# Nanobody mutations at the surface of a response regulator receiver protein

The nanobody covers a patch of helices and connecting loops that extends to the C-terminal end of its target, a response regulator receiver protein from Gammaproteobacteria (the sequence may represent a single domain). This surface mixes hydrophobic side chains, charged groups and exposed backbone. All structures and binding outcomes described here come from computation, not from measurement.

Target sequence: MARILLIEDSPTDRAVFTQWLERGGHQVIFATNAEDGLELARKQLPDLVLMDVVLPGMSGFQATRALTRDGTTNKIPVLIVSTKSMETDRAWAMRQGAVDYVVKPPREEDLMARINQLVGAA

Starting nanobody: QVQLVETGGGLVQAGGSLRLSCAASGRTRPFLHMAWFRQAPGTEREFVALIKVGGITEYADSVKGRFVISRDNDKNMAYLQMNSLKSEDTAIYYCGAAERNYLEDIGDTSEYDYWGQGTQVTVSS

The two are predicted to dock like this:
Amino acid sequence: MARILLIEDSPTDRAVFTQWLERGGHQVIFATNAEDGLELARKQLPDLVLMDVVLPGMSGFQATRALTRDGTTNKIPVLIVSTKSMETDRAWAMRQGAVDYVVKPPREEDLMARINQLVGAA
Amino acid sequence: QVQLVETGGGLVQAGGSLRLSCAASGRTRPFLHMAWFRQAPGTEREFVALIKVGGITEYADSVKGRFVISRDNDKNMAYLQMNSLKSEDTAIYYCGAAERNYLEDIGDTSEYDYWGQGTQVTVSS
Repeated sequence: MARILLIEDSPTDRAVFTQWLERGGHQVIFATNAEDGLELARKQLPDLVLMDVVLPGMSGFQATRALTRDGTTNKIPVLIVSTKSMETDRAWAMRQGAVDYVVKPPREEDLMARINQLVGAA
Repeated sequence: QVQLVETGGGLVQAGGSLRLSCAASGRTRPFLHMAWFRQAPGTEREFVALIKVGGITEYADSVKGRFVISRDNDKNMAYLQMNSLKSEDTAIYYCGAAERNYLEDIGDTSEYDYWGQGTQVTVSS
């Protein structure tokens, strides 16, 4: 079991990912914008951040950089899940400090396997 | 307390292969980065390969195509498969690990939080 912060403004995607994560035995903390997500990450110290790139205001790339360069949150893995599918988007995500990049829509089995690898066995 | 222990070193003829293992203990979550460095006598520790927790890898040019890094996050293990070994590969091989998401310079030893004691690889001609 891990505590996972989902930063996602799409109600449909948020509902689907929350359901998958809860079925996988994880707790979900969610935010609908990057600024709230950053605050929750600092206060709640989740085990993993699932980050959408296209967010209102600050982008998920900018939010990822903020998390990975802040001494309070820089040990929390960030998995980007995004409709952006170009190799340059993936490369940019890695430069911000993301540990992996998944293109939407993922298959449940594939996304959950990646998440479980990132948080490891308890 | 975190410990990294390398195994699998030894003496091998040029052109041969070895597989190194690095076992991490004292930690329940996978390290965000695991890496292999090596040090020949009279030189500084040099970068060999890195693998991120998600499986992304980086290699030094001198080993690219011959060495393969991998990991098992459930067992908290990293591996280095070394093929087509050359006498220039003779060194003590060290496993390193980092807890942070972003490393400014993956070849800089100061970026890594923990180190093993090393395992000797000797390639005879």

Numbering is sequential along each chain and follows no antibody scheme. Mutations always refer to the nanobody. Each mutant is built on, and compared with, the best design so far, called the template.

## 1. R29W/R100H/Y102W

Arg29 in CDR1 forms a salt bridge with target Asp47 and a hydrogen bond to the backbone of target Val119. In CDR3, Arg100 lies against target Asn74, and Tyr102 against target Arg69 and Gly97.

The mutant comes out far behind in the prediction. No reliable binding mode emerges. Losing Arg29's polar contacts may contribute, but the mutations cannot be separated.

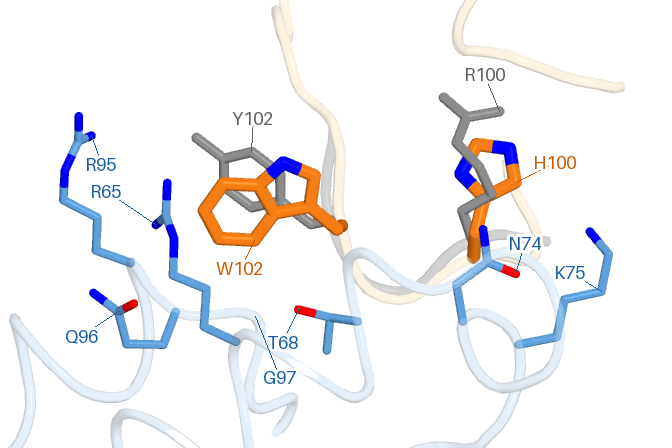
Y102W and R100H near target Arg65, Thr68, Asn74, Lys75 and Arg95, with old side chains gray, new ones orange and target residues blue. Only one of the repeated predictions is pictured each time, with dashes for its possible hydrogen bonds; the text goes by what most predictions agree on, which may be fewer bonds.

## 2. R29K/I56Q/Y102S

Arg29 and Tyr102 change along with Ile56, a CDR2 residue resting on target Met94.

Predicted affinity decreases. Lys29 keeps the salt bridge but loses the backbone hydrogen bond, Gln56 still meets Met94, and Ser102 only grazes the target. These losses seem to outweigh a new hydrogen bond from nanobody Lys52 to the Met94 backbone.

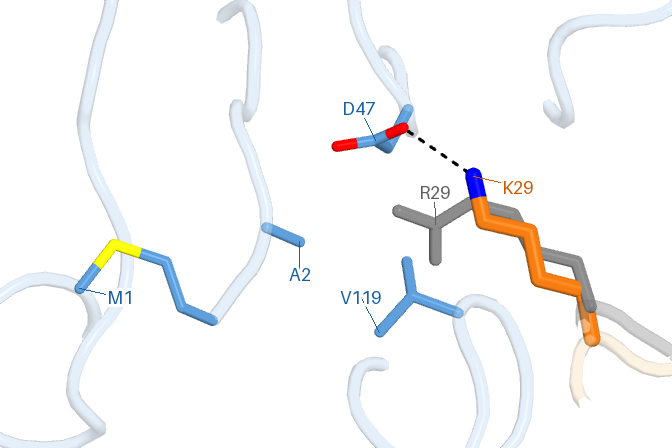
R29K with target Met1, Ala2, Asp47 and Val119.

## 3. R29F/E99L/Y102W

Aromatic residues replace Arg29 and Tyr102, while leucine replaces CDR3 Glu99, which contacts target Lys75.

The combination is predicted to destabilize the complex severely, and its placement is uncertain. It shares the loss of Arg29 and the gain of Trp102 with mutant 1, so either could be responsible, as could removing an acid beside a lysine.

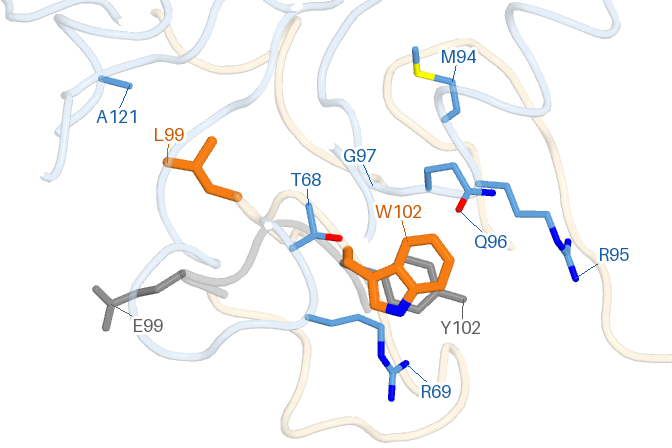
Y102W and E99L with target Thr68, Arg69, Met94, Arg95 and Gly97.

## 4. P30L/I56T

Pro30 in CDR1 sits against target Val119 and Gly120, and Ile56 covers target Met94.

Predicted affinity is lower. Leu30 retains only Gly120, and neighboring Arg29 loses its backbone hydrogen bond, although Thr56 still touches Met94 and nanobody Glu99 gains a salt bridge to target Lys75. Proline's rigid ring may help hold CDR1 in shape.

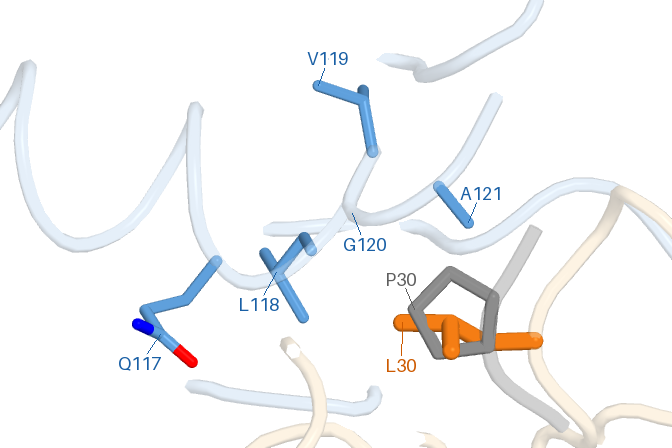
P30L beside target Gln117 through Ala121.

## 5. G54V/R100A/Y102D

Gly54 in CDR2 just brushes target Val99, Asp100 and Leu118. It changes together with Arg100 and Tyr102, the partners of target Asn74, Arg69 and Gly97.

The prediction puts this mutant far behind, without a dependable docked structure. Shortening both CDR3 side chains plausibly removes needed packing, though an effect of Val54 cannot be excluded.

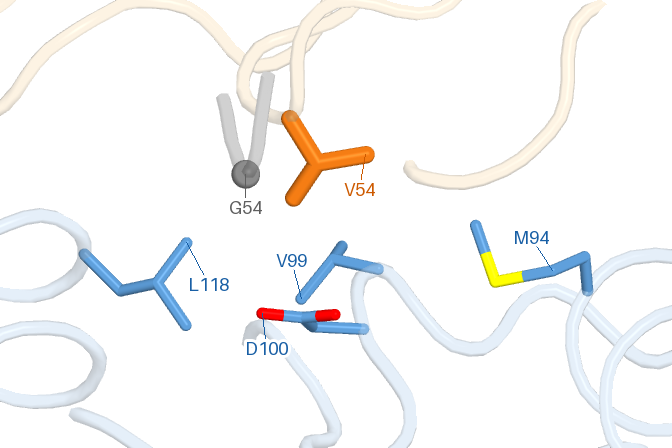
G54V with target Met94, Val99, Asp100 and Leu118.

## 6. K52R/V53Y/G54V

Consecutive CDR2 residues grow larger. Lys52 has only marginal contact with target Met94 and Ala98, Val53 rests on target Val99 and Leu118, and Gly54 contributes little contact.

Predicted affinity increases, and this mutant becomes the template. Arg52 packs against Met94 and hydrogen-bonds to the backbone of Met94 and Ala98. Tyr53 keeps the hydrophobic contacts and adds a hydrogen bond to target Gln117, while Val54 reaches target Asp100.

The nanobody also shifts. Its Pro30 and framework Asp74 now engage target Gln117, and its Leu32 meets target Val99. Arg29 gives up its salt bridge and backbone hydrogen bond. A fuller CDR2 fit probably compensates, though no single mutation can be credited.

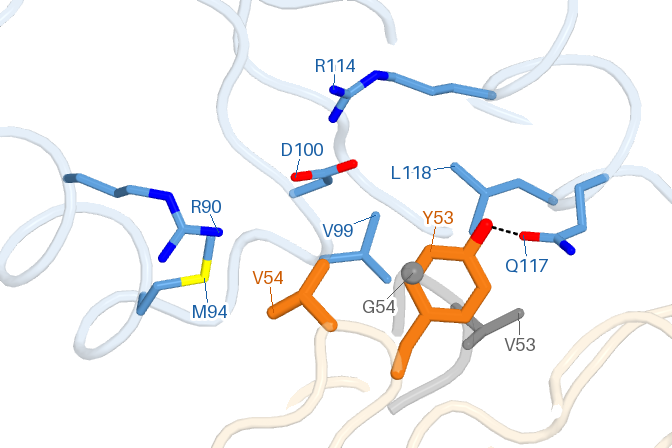
V53Y and G54V with target Met94, Val99, Asp100, Gln117 and Leu118.

## 7. P30A/I56Y

Pro30, now against target Gln117, becomes alanine, and Ile56, on target Met94, becomes tyrosine.

Predicted affinity decreases sharply. Neither new residue holds a steady contact. Alanine may leave the loop too flexible, and tyrosine may be too bulky for this site.

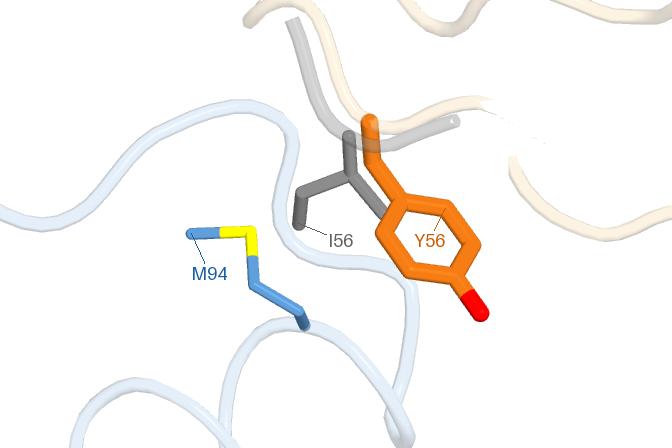
I56Y beside target Met94.

## 8. Y102T

Threonine replaces the Tyr102 ring that lies against target Arg69.

This mutation is predicted to destabilize the complex. Thr102 merely skims target Thr68 and Gly97, and new packing between nanobody Asn73 and target Gln117 does not make up the difference. The site appears to need a broad side chain that reaches the arginine.

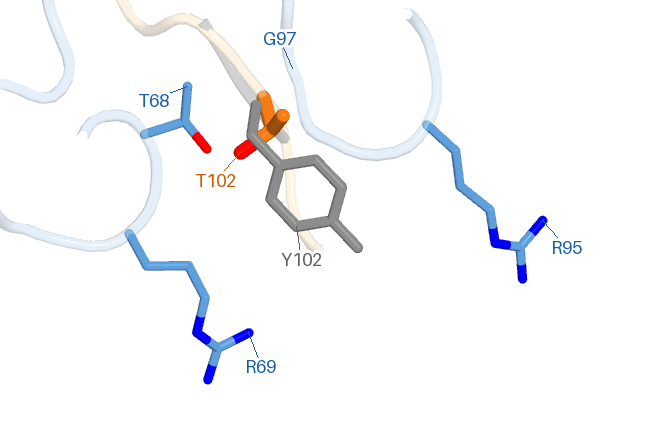
Y102T with target Thr68, Arg69, Arg95 and Gly97.

## 9. Y53F

Tyr53 contacts target Val99, Gln117 and Leu118 and hydrogen-bonds to Gln117. Phenylalanine differs only in lacking the hydroxyl.

The mutant comes out behind in the prediction. Phe53 keeps the packing and adds target Arg114, but the hydrogen bond disappears, as does packing between nanobody Asn101 and target Asn74. The hydroxyl therefore seems to contribute something the ring cannot.

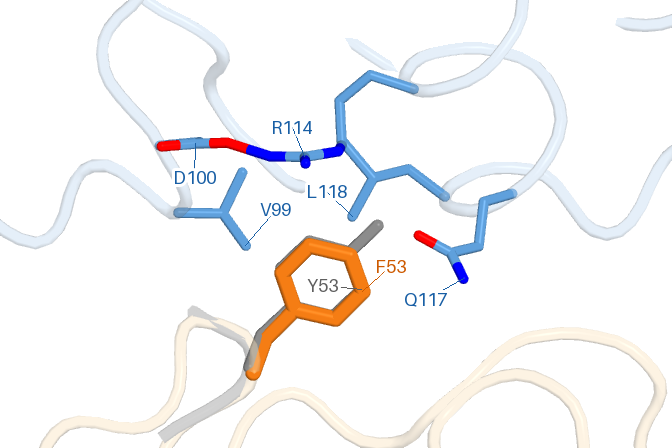
Y53F with target Val99, Asp100, Arg114, Gln117 and Leu118.

## 10. V54P

Val54, which leans on target Asp100, becomes proline.

Predicted affinity is lower. Pro54 makes only glancing contact with target Val99 and Asp100, suggesting that valine's branched side chain fills the space better. Proline may also strain the turn.

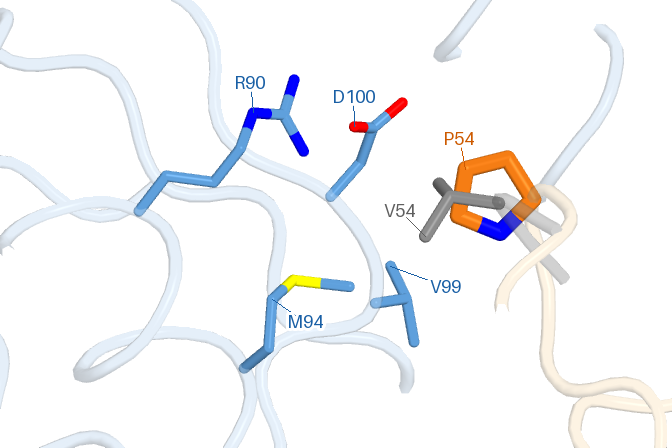
V54P with target Arg90, Met94, Val99 and Asp100.

## 11. P30K

A flexible, charged lysine replaces Pro30 against target Gln117.

A large decrease in predicted affinity follows. Lys30 touches target Gln117 and Gly120, but other contacts disappear: nanobody Arg52's hydrogen bond to target Met94, Tyr53's packing on target Val99, and Asn101's packing on target Asn74. Such scattered losses suggest that proline helps seat the whole nanobody.

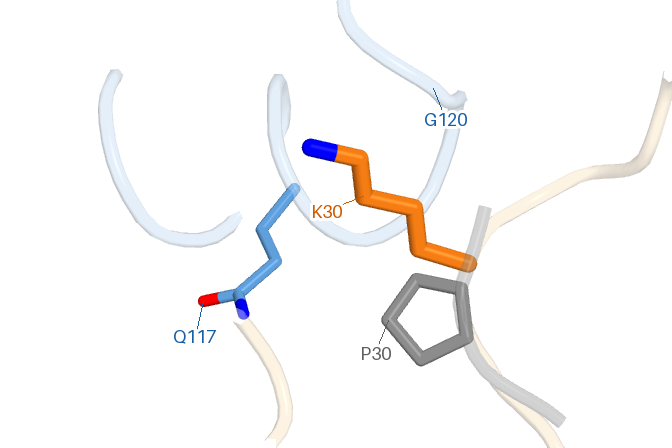
P30K with target Gln117 and Gly120.

## 12. T28K

Thr28 sits at the interface edge in CDR1, scarcely touching target Gly120.

Lysine here is predicted to stabilize the complex, and T28K is carried forward. Lys28 touches Gly120 just as lightly, so the contacts do not explain the gain.

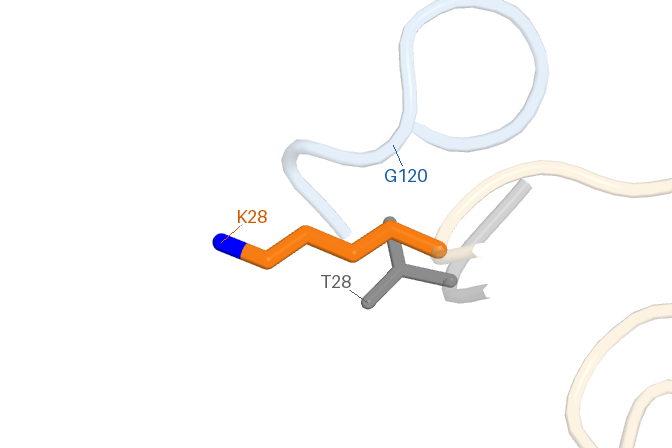
T28K beside target Gly120.

## 13. R29M

Since the shift in mutant 6, Arg29 lies along target Leu118 and Val119. Methionine offers a long side chain without the charge.

Predicted affinity is much lower, and the model finds no convincing arrangement for the complex. Although its partners are hydrophobic, this position apparently needs more than nonpolar length. That lysine retained a defined pose in mutant 2 hints at a role for positive charge.

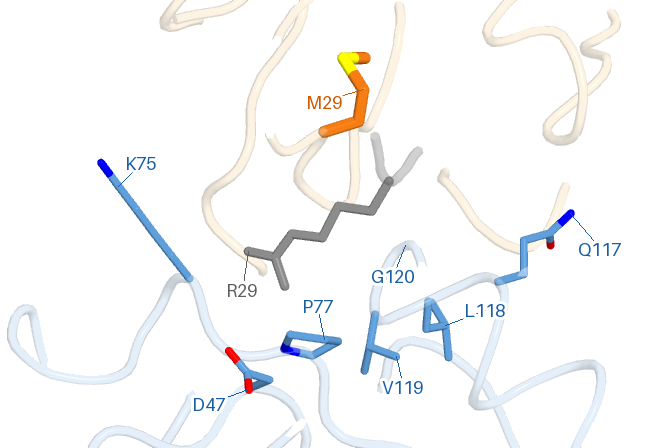
R29M laid onto the earlier design's pose, with target Asp47, Lys75, Pro77, Leu118 and Val119.

## 14. L32V/Y53V/Y102R

Leu32 in CDR1 contacts target Val99, Tyr53 spans target Val99, Gln117 and Leu118, and Tyr102 meets target Arg69.

Together these mutations are predicted to destabilize the complex greatly. Val32 keeps its contact, but Val53 retains only Leu118, and both position 53 and nanobody Asp74 lose their hydrogen bonds to Gln117. Arg102 leaves Arg69, perhaps repelled, for target Gly97 and the Arg95 backbone. Losing the aromatic rings is a likely cause.

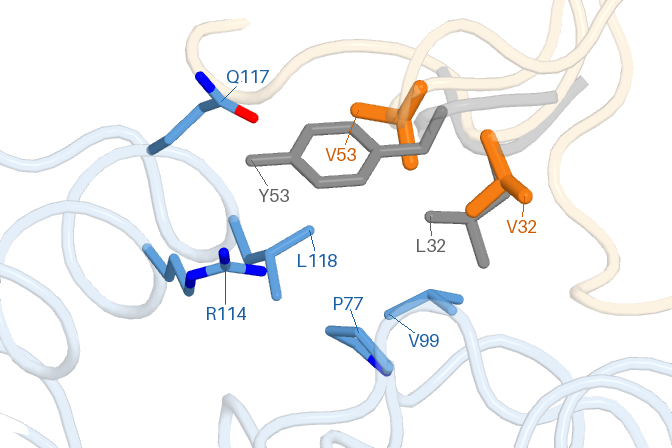
Y53V and L32V with target Pro77, Val99, Arg114, Gln117 and Leu118.

## 15. K28T/I56N/N101G

Lys28, near target Gly120, reverts to threonine, and Ile56, on target Met94, becomes asparagine. Glycine replaces CDR3 Asn101, which packs against target Thr68, Asn74 and Gly97 and hydrogen-bonds to the backbone of Asn74 and Ile76.

The mutant falls far behind in the prediction. Gly101 keeps only the backbone-to-backbone bond with Asn74, Asn56 hardly reaches Met94, and nanobody Arg52 loses its hold on target Met94 and Ala98. Weakening CDR2 and CDR3 together probably adds to the cost of undoing T28K.

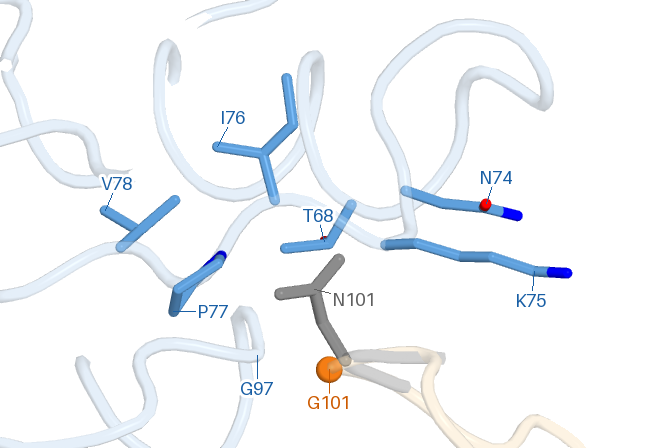
N101G with target Thr68, Asn74 through Val78, and Gly97.

## 16. L32N/Y102W

Leu32, against target Val99, becomes polar, and Tyr102, against target Arg69, gains a larger ring system.

This mutant comes out ahead in the prediction and becomes the template. Asn32 preserves the Val99 contact, Trp102 spreads across target Arg69, Arg95 and Gly97, and nanobody Tyr53 adds target Asp100. An indole suits packing against arginines, though Asn32 may share the credit. Tryptophan's success here suggests that mutants 1 and 3 suffered from their other mutations or their earlier template.

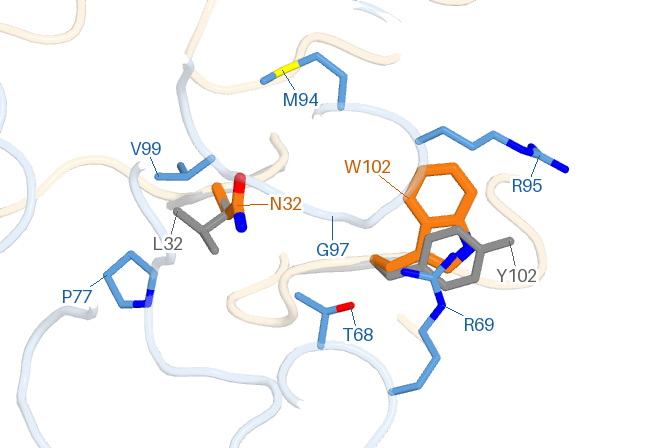
Y102W and L32N with target Arg69, Pro77, Arg95, Gly97 and Val99.

## 17. K28I/R29S/N101F

Lys28 now packs against target Gly120, and Arg29 against target Leu118 and Val119. Both lose their charge, while phenylalanine replaces Asn101, which bonds to the backbone of target Asn74 and Ile76.

Predicted affinity decreases steeply, and no trustworthy pose remains. Mutant 13 suggests that losing Arg29 could suffice, and phenylalanine also lacks asparagine's hydrogen-bonding amide.

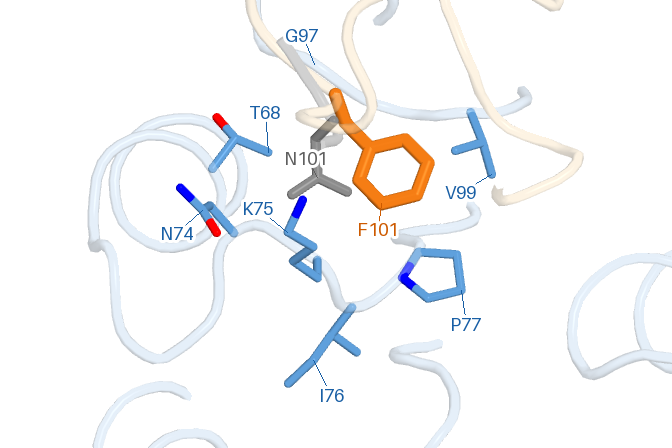
N101F with target Thr68, Asn74 through Pro77, Gly97 and Val99.

## 18. R52H/N101Y/W102F

Arg52 binds the backbone of target Met94 and Ala98, Asn101 that of target Asn74 and Ile76, and Trp102 covers target Arg69, Arg95 and Gly97.

The mutant's predicted affinity is far lower. His52 makes no lasting contact, Phe102 loses Arg95, and nanobody Lys28 leaves target Gly120. Tyr101 keeps the Asn74 bond and packs against target Lys75, Ile76, Pro77 and Val99, but loses the Ile76 hydrogen bond. Added packing seemingly cannot replace the lost backbone bonds.

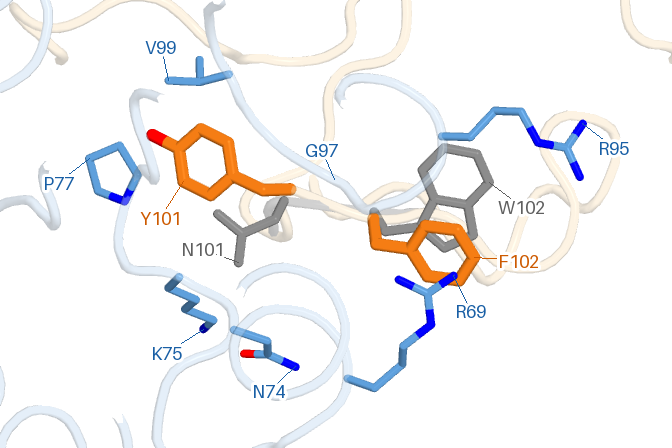
N101Y and W102F with target Arg69, Asn74, Lys75, Pro77, Arg95 and Val99.

## What the predictions favor

The best design is mutant 16, carrying T28K/L32N/K52R/V53Y/G54V/Y102W. Its modelled interface is confident, and its predicted affinity is much higher than that of the starting nanobody.

Final sequence: QVQLVETGGGLVQAGGSLRLSCAASGRKRPFNHMAWFRQAPGTEREFVALIRYVGITEYADSVKGRFVISRDNDKNMAYLQMNSLKSEDTAIYYCGAAERNWLEDIGDTSEYDYWGQGTQVTVSS

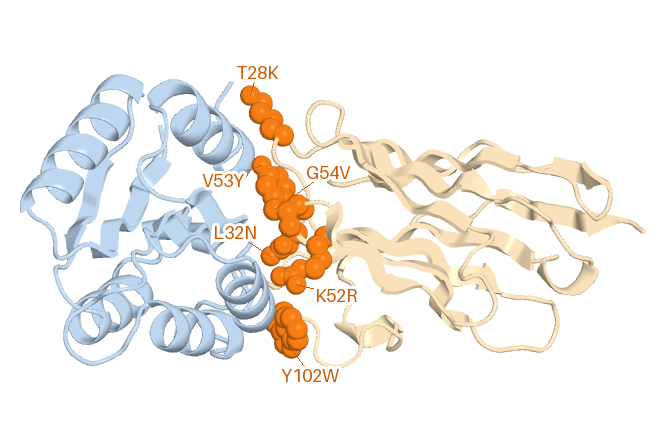
The final complex, with the target pale blue, the nanobody pale orange and side chains that differ from the start as orange spheres.

The predictions favor polar side chains that reach the target's exposed backbone: nanobody Arg52 at target Met94 and Ala98, and nanobody Asn101 at target Ile76. They also favor aromatic cover, with nanobody Tyr53 over target Val99 and Leu118, its hydroxyl bonded to Gln117, and nanobody Trp102 across target Arg69, Arg95 and Gly97. In CDR2, branched Val54 and Ile56 suit target Asp100 and Met94, respectively. In CDR1, the preference is for Lys28, Arg29 and rigid Pro30 beside the target's C-terminal helix.

The mutations to avoid are those that replace Arg29 or Pro30, remove the Tyr53 hydroxyl, put proline at 54 or place a small residue at 102. The evidence for nanobody positions 52, 56 and 101 is less direct, because they only ever change in combination.